The target was a DUF600 family protein from Xanthomonadaceae, possibly a single domain of a longer chain. Its binding site combined strands with neighbouring loops, offering exposed backbone, several acidic side chains and a pair of adjacent leucines.

Target sequence: MLDAIAIQQAQERVVREVAACVTDVMEGEWGAREWKRIGLHAEIDTEGGRRISSQTSAIAAAPAQPLEDVDFRLSRAAKEALVALRETMREERGAWSSVLLTIEPSGRFSFDFSYEPPRRLAGDLLYSPLDGFLDRYKAETGAR

Starting minibinder, 71 residues: SEILRDGNLIVEIIKEPFPNGSKRAKAIVRIYTKDGKLLEEKTLKSLKFQFTEEQKKAQLRYLKEKYPEVK

Folding the sequences together gives this model.
Amino acid sequence: MLDAIAIQQAQERVVREVAACVTDVMEGEWGAREWKRIGLHAEIDTEGGRRISSQTSAIAAAPAQPLEDVDFRLSRAAKEALVALRETMREERGAWSSVLLTIEPSGRFSFDFSYEPPRRLAGDLLYSPLDGFLDRYKAETGAR
Amino acid sequence: SEILRDGNLIVEIIKEPFPNGSKRAKAIVRIYTKDGKLLEEKTLKSLKFQFTEEQKKAQLRYLKEKYPEVK
């Protein structure tokens, strides 16, 4: 039996920890950017030892500058929160294999879980669910 | 750049490494036939810099399933 309150609390912890990572950019410095949307795709496999594959995206701009898609590092705390969420959601048949998380500045978030075999951990390293994330943002919002 | 090949299927991966020692890179991926027909081109924001031989084989297997008409 799943505990809806525990799941909601675990989801909120993931959101807080991921959002806290956004300024730890892979290239350069965050600077004066303000983010407009955060995306995370993660795959988790515990069958042969704990393995995590993650991809990140921050749609952001500095004042009066064009939007960018910025890659950032996940902290240890963010990864631990993801594993804890997965364990909280575990049922007798297993746990989800991958998740797509979207976070808005308002604090709204969306989790999309999949129980299908994970693609990147299985060897499809060119699989990139966040490919086109900036273009999709622009199409949804009309932003430039 | 890196080339993966299996029969008539060719995958070209052009990597632009991030400065300062990242183990990841931006990449342009082109998938085409041996006779030059472009099947797919995409830009990946972040890709592992190094593939093992097992990873290369797995990648080609997935692509052969996607393009079964390519022999």
């Amino acid at each position: 039996m799943l505990d809806a309150i525990a799941i909601q609390q675990a989801q909120e912890r993931v959101v807080r920890e991921v959002a806290a990572c956004v300024t730890d950019v892979m290239e350069g410095e965050w600077g004066a950017r303000e983010w407009k949307r955060i995306g995370l795709h993660a795959e988790i496999d515990t069958e042969g030892g704990r393995r995590i594959s993650s991809q990140t995206s921050a749609i952001a701009a500095a004042p009066a500058q064009p939007l960018e898609d910025v890659d950032f590092r996940l902290s240890r705390a963010a990864k631990e929160a993801l594993v804890a969420l997965r364990e909280t959601m575990r049922e007798e048949r297993g746990a989800w294999s991958s998740v797509l998380l979207t976070i808005e500045p308002s604090g709204r978030f969306s989790f999309d879980f999949s129980y299908e075999p994970p693609r990147r951990l299985a060897g499809d390293l060119l699989y990139s669910p966040l490919d086109g994330f900036l273009d999709r943002y622009k199409a949804e919002t009309g932003a430039r | 750049s890196e080339i993966l090949r299996d029969g008539n299927l060719i995958v070209e991966i052009i990597k632009e490494p991030f400065p300062n020692g990242s183990k990841r890179a931006k990449a342009i991926v082109r998938i085409y036939t041996k006779d030059g027909k472009l099947l797919e081109e995409k830009t990946l924001k972040s890709l592992k810099f190094q593939f093992t031989e097992e990873q290369k084989k797995a990648q080609l297997r997935y692509l052969k399933e996607k393009y079964p008409e390519v022999k």

In the starting complex, the binder's helix and its third and fourth strands gathered around the target loop carrying L125 and L126, while basic binder residues paired with target E27, D69 and D71. Nothing was measured: all structures were computed, and each effect came from comparing predicted interfaces. Every mutation was made in the binder, on the best design so far, called the baseline.

The first round tested K45->R on the fourth strand, where lysine formed a salt bridge with target D69 and a hydrogen bond to the backbone of target T56. Predicted binding moved neither up nor down, and the baseline stood. Arginine kept both interactions and also leaned on target S57, suggesting that either long, positive side chain could serve.

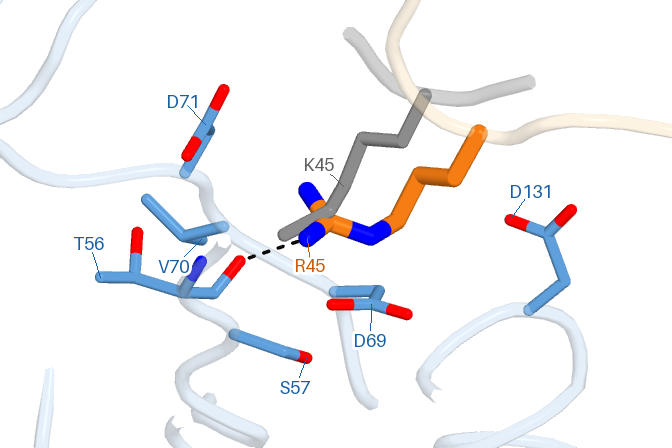
K45->R near target T56, S57, D69 and D71, with the old side chain in gray, the new one in orange and target residues in blue. Dashes in these pictures mark polar contacts in a single prediction; the description keeps to bonds found in a majority of the models.

Q59->K changed a helix glutamine that hydrogen-bonded to target D124 and to the backbone of target L125 and L126. The variant's affinity was estimated to be close to the baseline's, so glutamine stayed. Lysine lay against target G123 and L125 without those bonds, and the binder shifted. Binder L44, L47 and F51 lost their hold on the leucine pair, but new contacts, including a salt bridge from binder K42 to target D131, may have compensated.

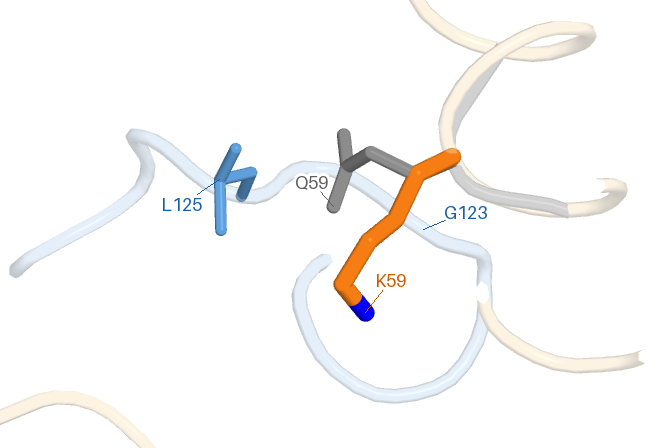
Q59->K beside target G123 and L125, with the old binder laid onto the new pose.

L47->K put a charge on the fourth strand in place of a leucine that rested on target L126. The modelled association was on par with the baseline, and the mutation was set aside. The binder again shifted, leaving lysine just grazing target M26. The bridge from binder K42 to target D131 appeared here too, perhaps offsetting the lost nonpolar contact.

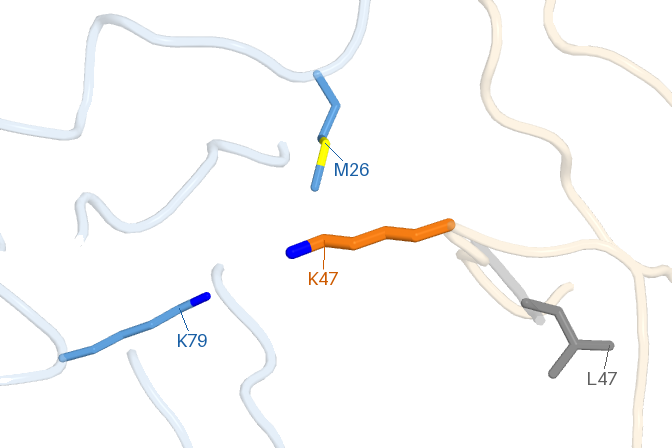
L47->K with target M26 and K79, the old binder superimposed on the new pose.

F51->V shrank a loop residue that lay against target L125. In the model, binding held level, and phenylalanine was retained. Valine still reached L125, which apparently sufficed, although binder L47 and Q55 lost their contacts with the leucine pair.

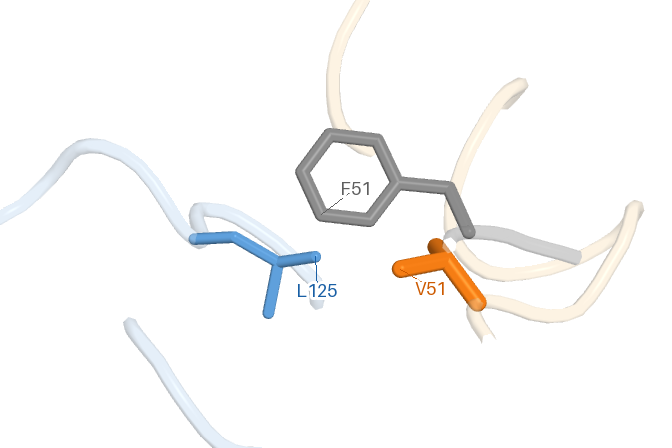
F51->V next to target L125.

F18->Y added a hydroxyl to a loop phenylalanine that touched target E27. Affinity was estimated to be higher, and the variant became the baseline. Tyrosine lay against both M26 and E27 of the target, and binder R24 also met M26. Fuller coverage of that methionine was a plausible source of the gain.

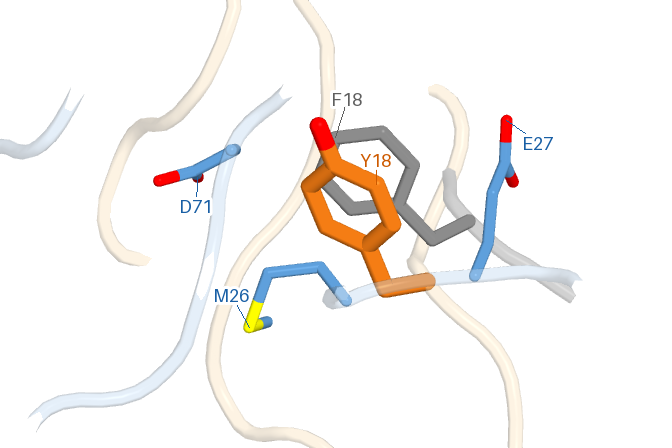
F18->Y among target M26, E27 and D71.

L44->V shortened a fourth-strand residue in contact with target L126. The predicted association was strongly favored over the baseline, and the mutation was carried forward. Valine kept L126 and added target S128. Elsewhere, binder I13 reached L126, and binder Y18 left target E27 to hydrogen-bond with target D71. Valine, branched close to the backbone, is well suited to strands and may have let the two surfaces settle together more snugly.

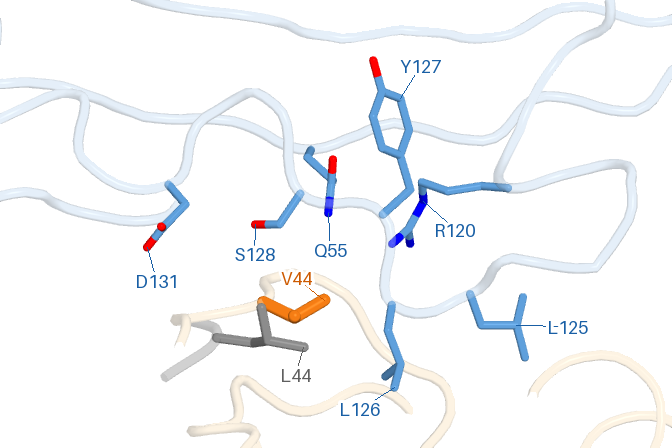
L44->V with target Q55, R120, L125 through S128, and D131.

Y18->E exchanged the loop tyrosine, now resting on target M26 and bonded to target D71, for an acid. Computed binding fell steeply, and tyrosine stayed. The model found no reliable placement for this binder, so its contacts could not be read. Removing the ring and bringing a negative charge near target D71 and E27 were both likely costs.

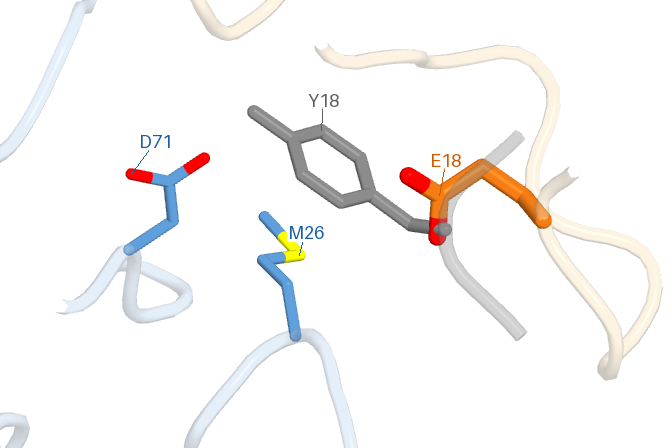
Y18->E near target M26 and D71, with the variant laid onto the earlier design's pose.

P19->K altered the next residue in that loop, a proline lying against target E27. The estimated affinity exceeded the baseline's, and lysine was adopted. It kept the contact with E27, while its backbone formed hydrogen bonds to that residue and to the backbone of target M26. Proline lacks an amide hydrogen and restricts loop shape, so the benefit may have owed more to the freed main chain than to the added charge.

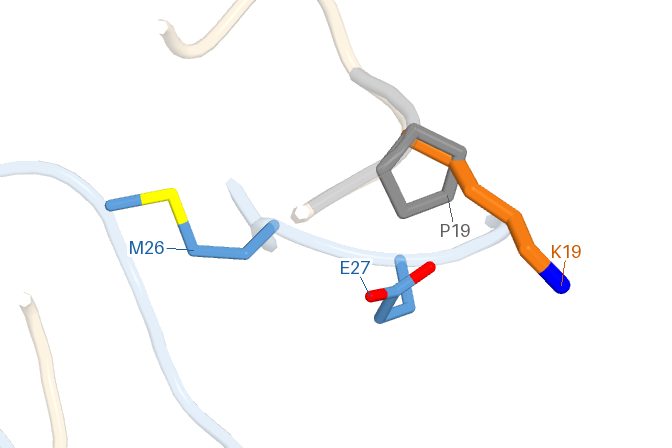
P19->K alongside target M26 and E27.

K26->R replaced a third-strand lysine that by then only brushed target D71. The predicted association matched that of the baseline, which was kept. Arginine made a salt bridge with D71, but binder K45 lost a backbone hydrogen bond to target Q55. The two changes may have cancelled, and surface salt bridges often yield little because both partners must give up water.

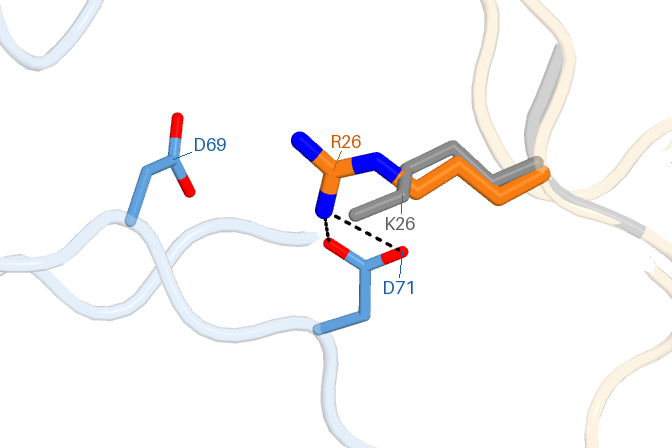
K26->R with target D69 and D71.

Y62->R changed a helix tyrosine that lay across target A122, G123 and D124. Per the model, binding moved downward, and the mutation was dropped. Arginine touched D124 and hydrogen-bonded to the backbone of G123, but binder I13 and L47 came away from target L126, and binder K45 lost its bond to target Q55. The new polar contact evidently did not repay the looser fit.

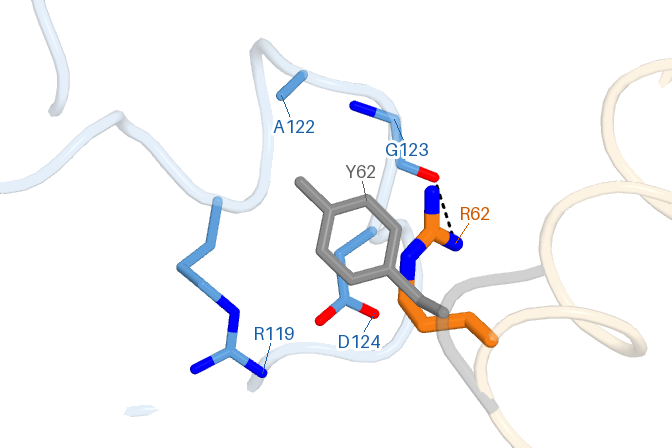
Y62->R near target R119, A122, G123 and D124.

Q59->F placed an aromatic ring where the helix glutamine bonded to target D124 and the backbone of the leucine pair. Affinity was estimated to be far lower than the baseline's, and glutamine remained. Phenylalanine touched both leucines but could make none of those hydrogen bonds, and binder I13, Y18 and K19 also lost contacts. Since lysine had forfeited the same bonds without penalty on an earlier baseline, the trouble probably included fitting a rigid, nonpolar ring against polar groups.

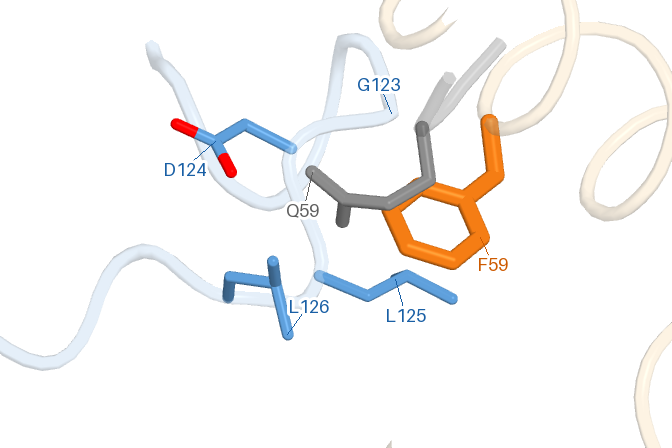
Q59->F beside target G123, D124, L125 and L126.

Y62->I substituted a branched aliphatic residue for the tyrosine spanning target A122 to D124. The modelled association was comparable to the baseline, so tyrosine was kept. Isoleucine still covered G123 and D124, though binder K19 and K45 lost some contacts. Unlike arginine, it left the packing around target L126 intact, suggesting that an uncharged surface mattered more here than the ring itself.

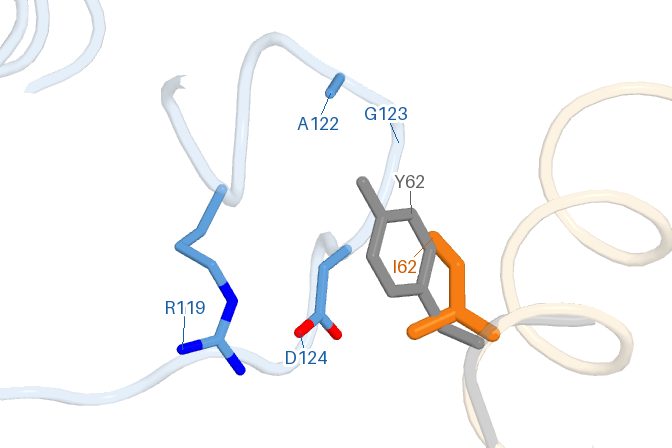
Y62->I near target R119, A122, G123 and D124.

F51->L returned to the loop phenylalanine resting on target L125. Predicted binding declined, and the baseline stood. Leucine scarcely reached L125, and binder V44 lost touch with target S128. The smaller valine had held L125 on an earlier baseline, so shape or context seemed a better explanation than size.

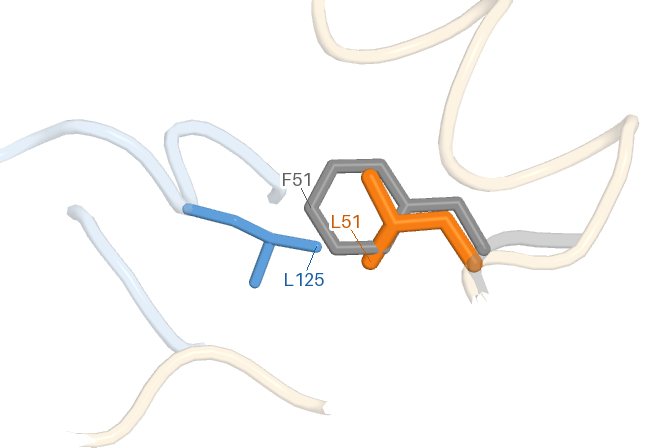
F51->L next to target L125.

A58->K lengthened a helix residue that only grazed target G123. The estimated affinity was much the same as the baseline's, and alanine stayed. Lysine made only glancing contact with target A122 and G123, and probably remained mostly in solvent at the rim of the interface.

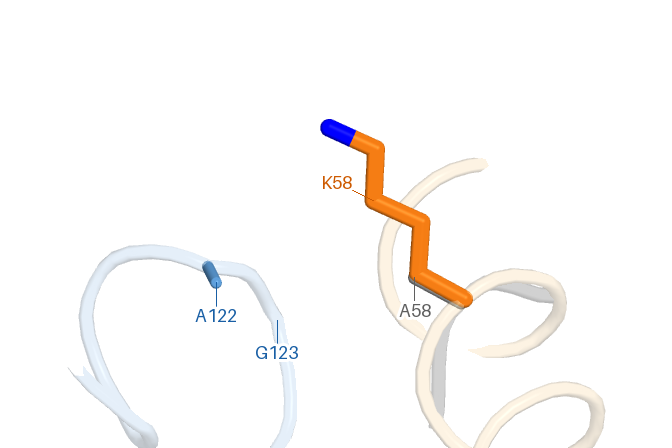
A58->K with target A122 and G123.

Q50->P changed a loop glutamine that had no lasting contact with the target. The computed association was favored over the baseline, and proline was carried forward. It made no lasting contact either, so the contacts did not explain the gain. One possibility was that proline stiffened the loop carrying binder F51.

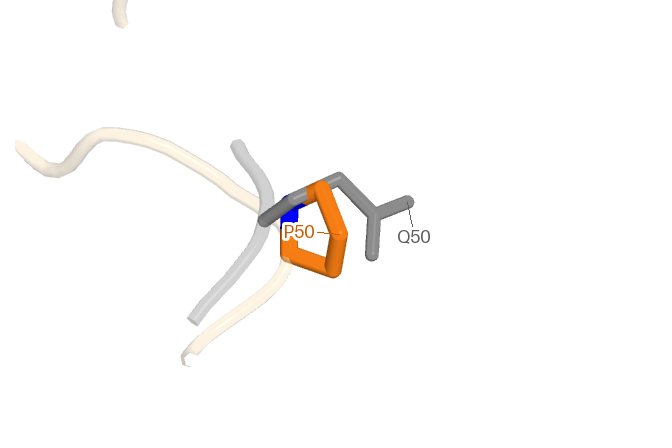
Q50->P, with no target residue close enough to be drawn.

L63->Y enlarged a helix residue that did not consistently touch the target. Modelled binding dropped sharply, and leucine was retained. Tyrosine merely brushed target L126, while binder Q59 switched a hydrogen bond from the backbone of target L125 to that of G123. The bulkier ring may have disturbed how the helix sat on the target loop.

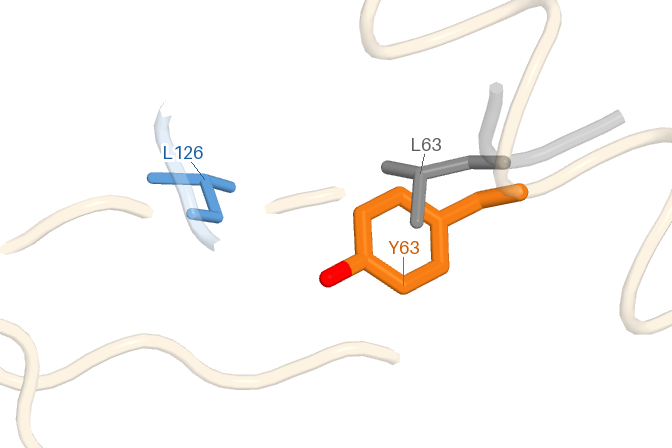
L63->Y near target L126.

The best design overall carried F18->Y/P19->K/L44->V/Q50->P. It was predicted to bind far better than the starting design, with a confidently modelled interface.

Final sequence: SEILRDGNLIVEIIKEPYKNGSKRAKAIVRIYTKDGKLLEEKTVKSLKFPFTEEQKKAQLRYLKEKYPEVK

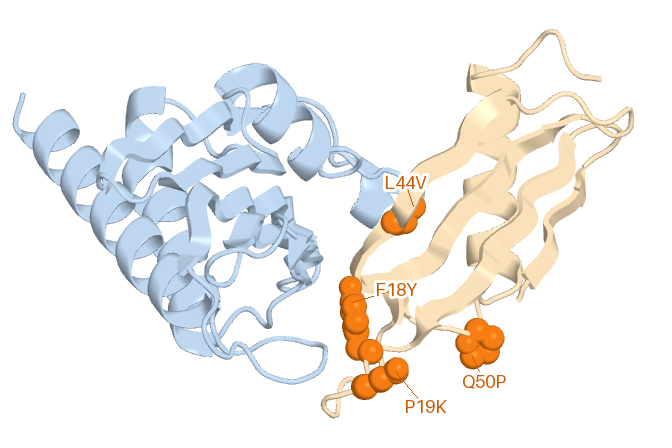
The whole final complex, with the target in pale blue, the binder in pale orange and the side chains of F18->Y/P19->K/L44->V/Q50->P as orange spheres.

The predictions favored a binder that cupped target L125 and L126 in closely fitted nonpolar side chains, here I13, V29, V44, L47 and F51, with valine much preferred to leucine at position 44. On the binder's helix, they supported a polar residue at 59, where glutamine bonded to the target loop, and an uncharged one, tyrosine or isoleucine, at 62. Binder residues 42 to 46 supplied further hydrogen bonds, with a positive side chain at 45 facing target D69 and D71. A separate anchor came from the binder loop at 18 to 20, where tyrosine met target M26 and D71, and K19 and N20 bonded to the target backbone around M26. Proline was favored at binder position 50, away from direct contact, but lisine outperformed it at 19.

The model disfavored an acid at binder position 18, leucine at 51, arginine at 62 and the aromatic rings tried at 59 and 63. Adding positive charge at 47, 58 or 59, or exchanging lysine for arginine at 26 or 45, brought no predicted gain. Despite its acidic residues, this site appeared to reward close fit and well-placed hydrogen bonds more than extra charge.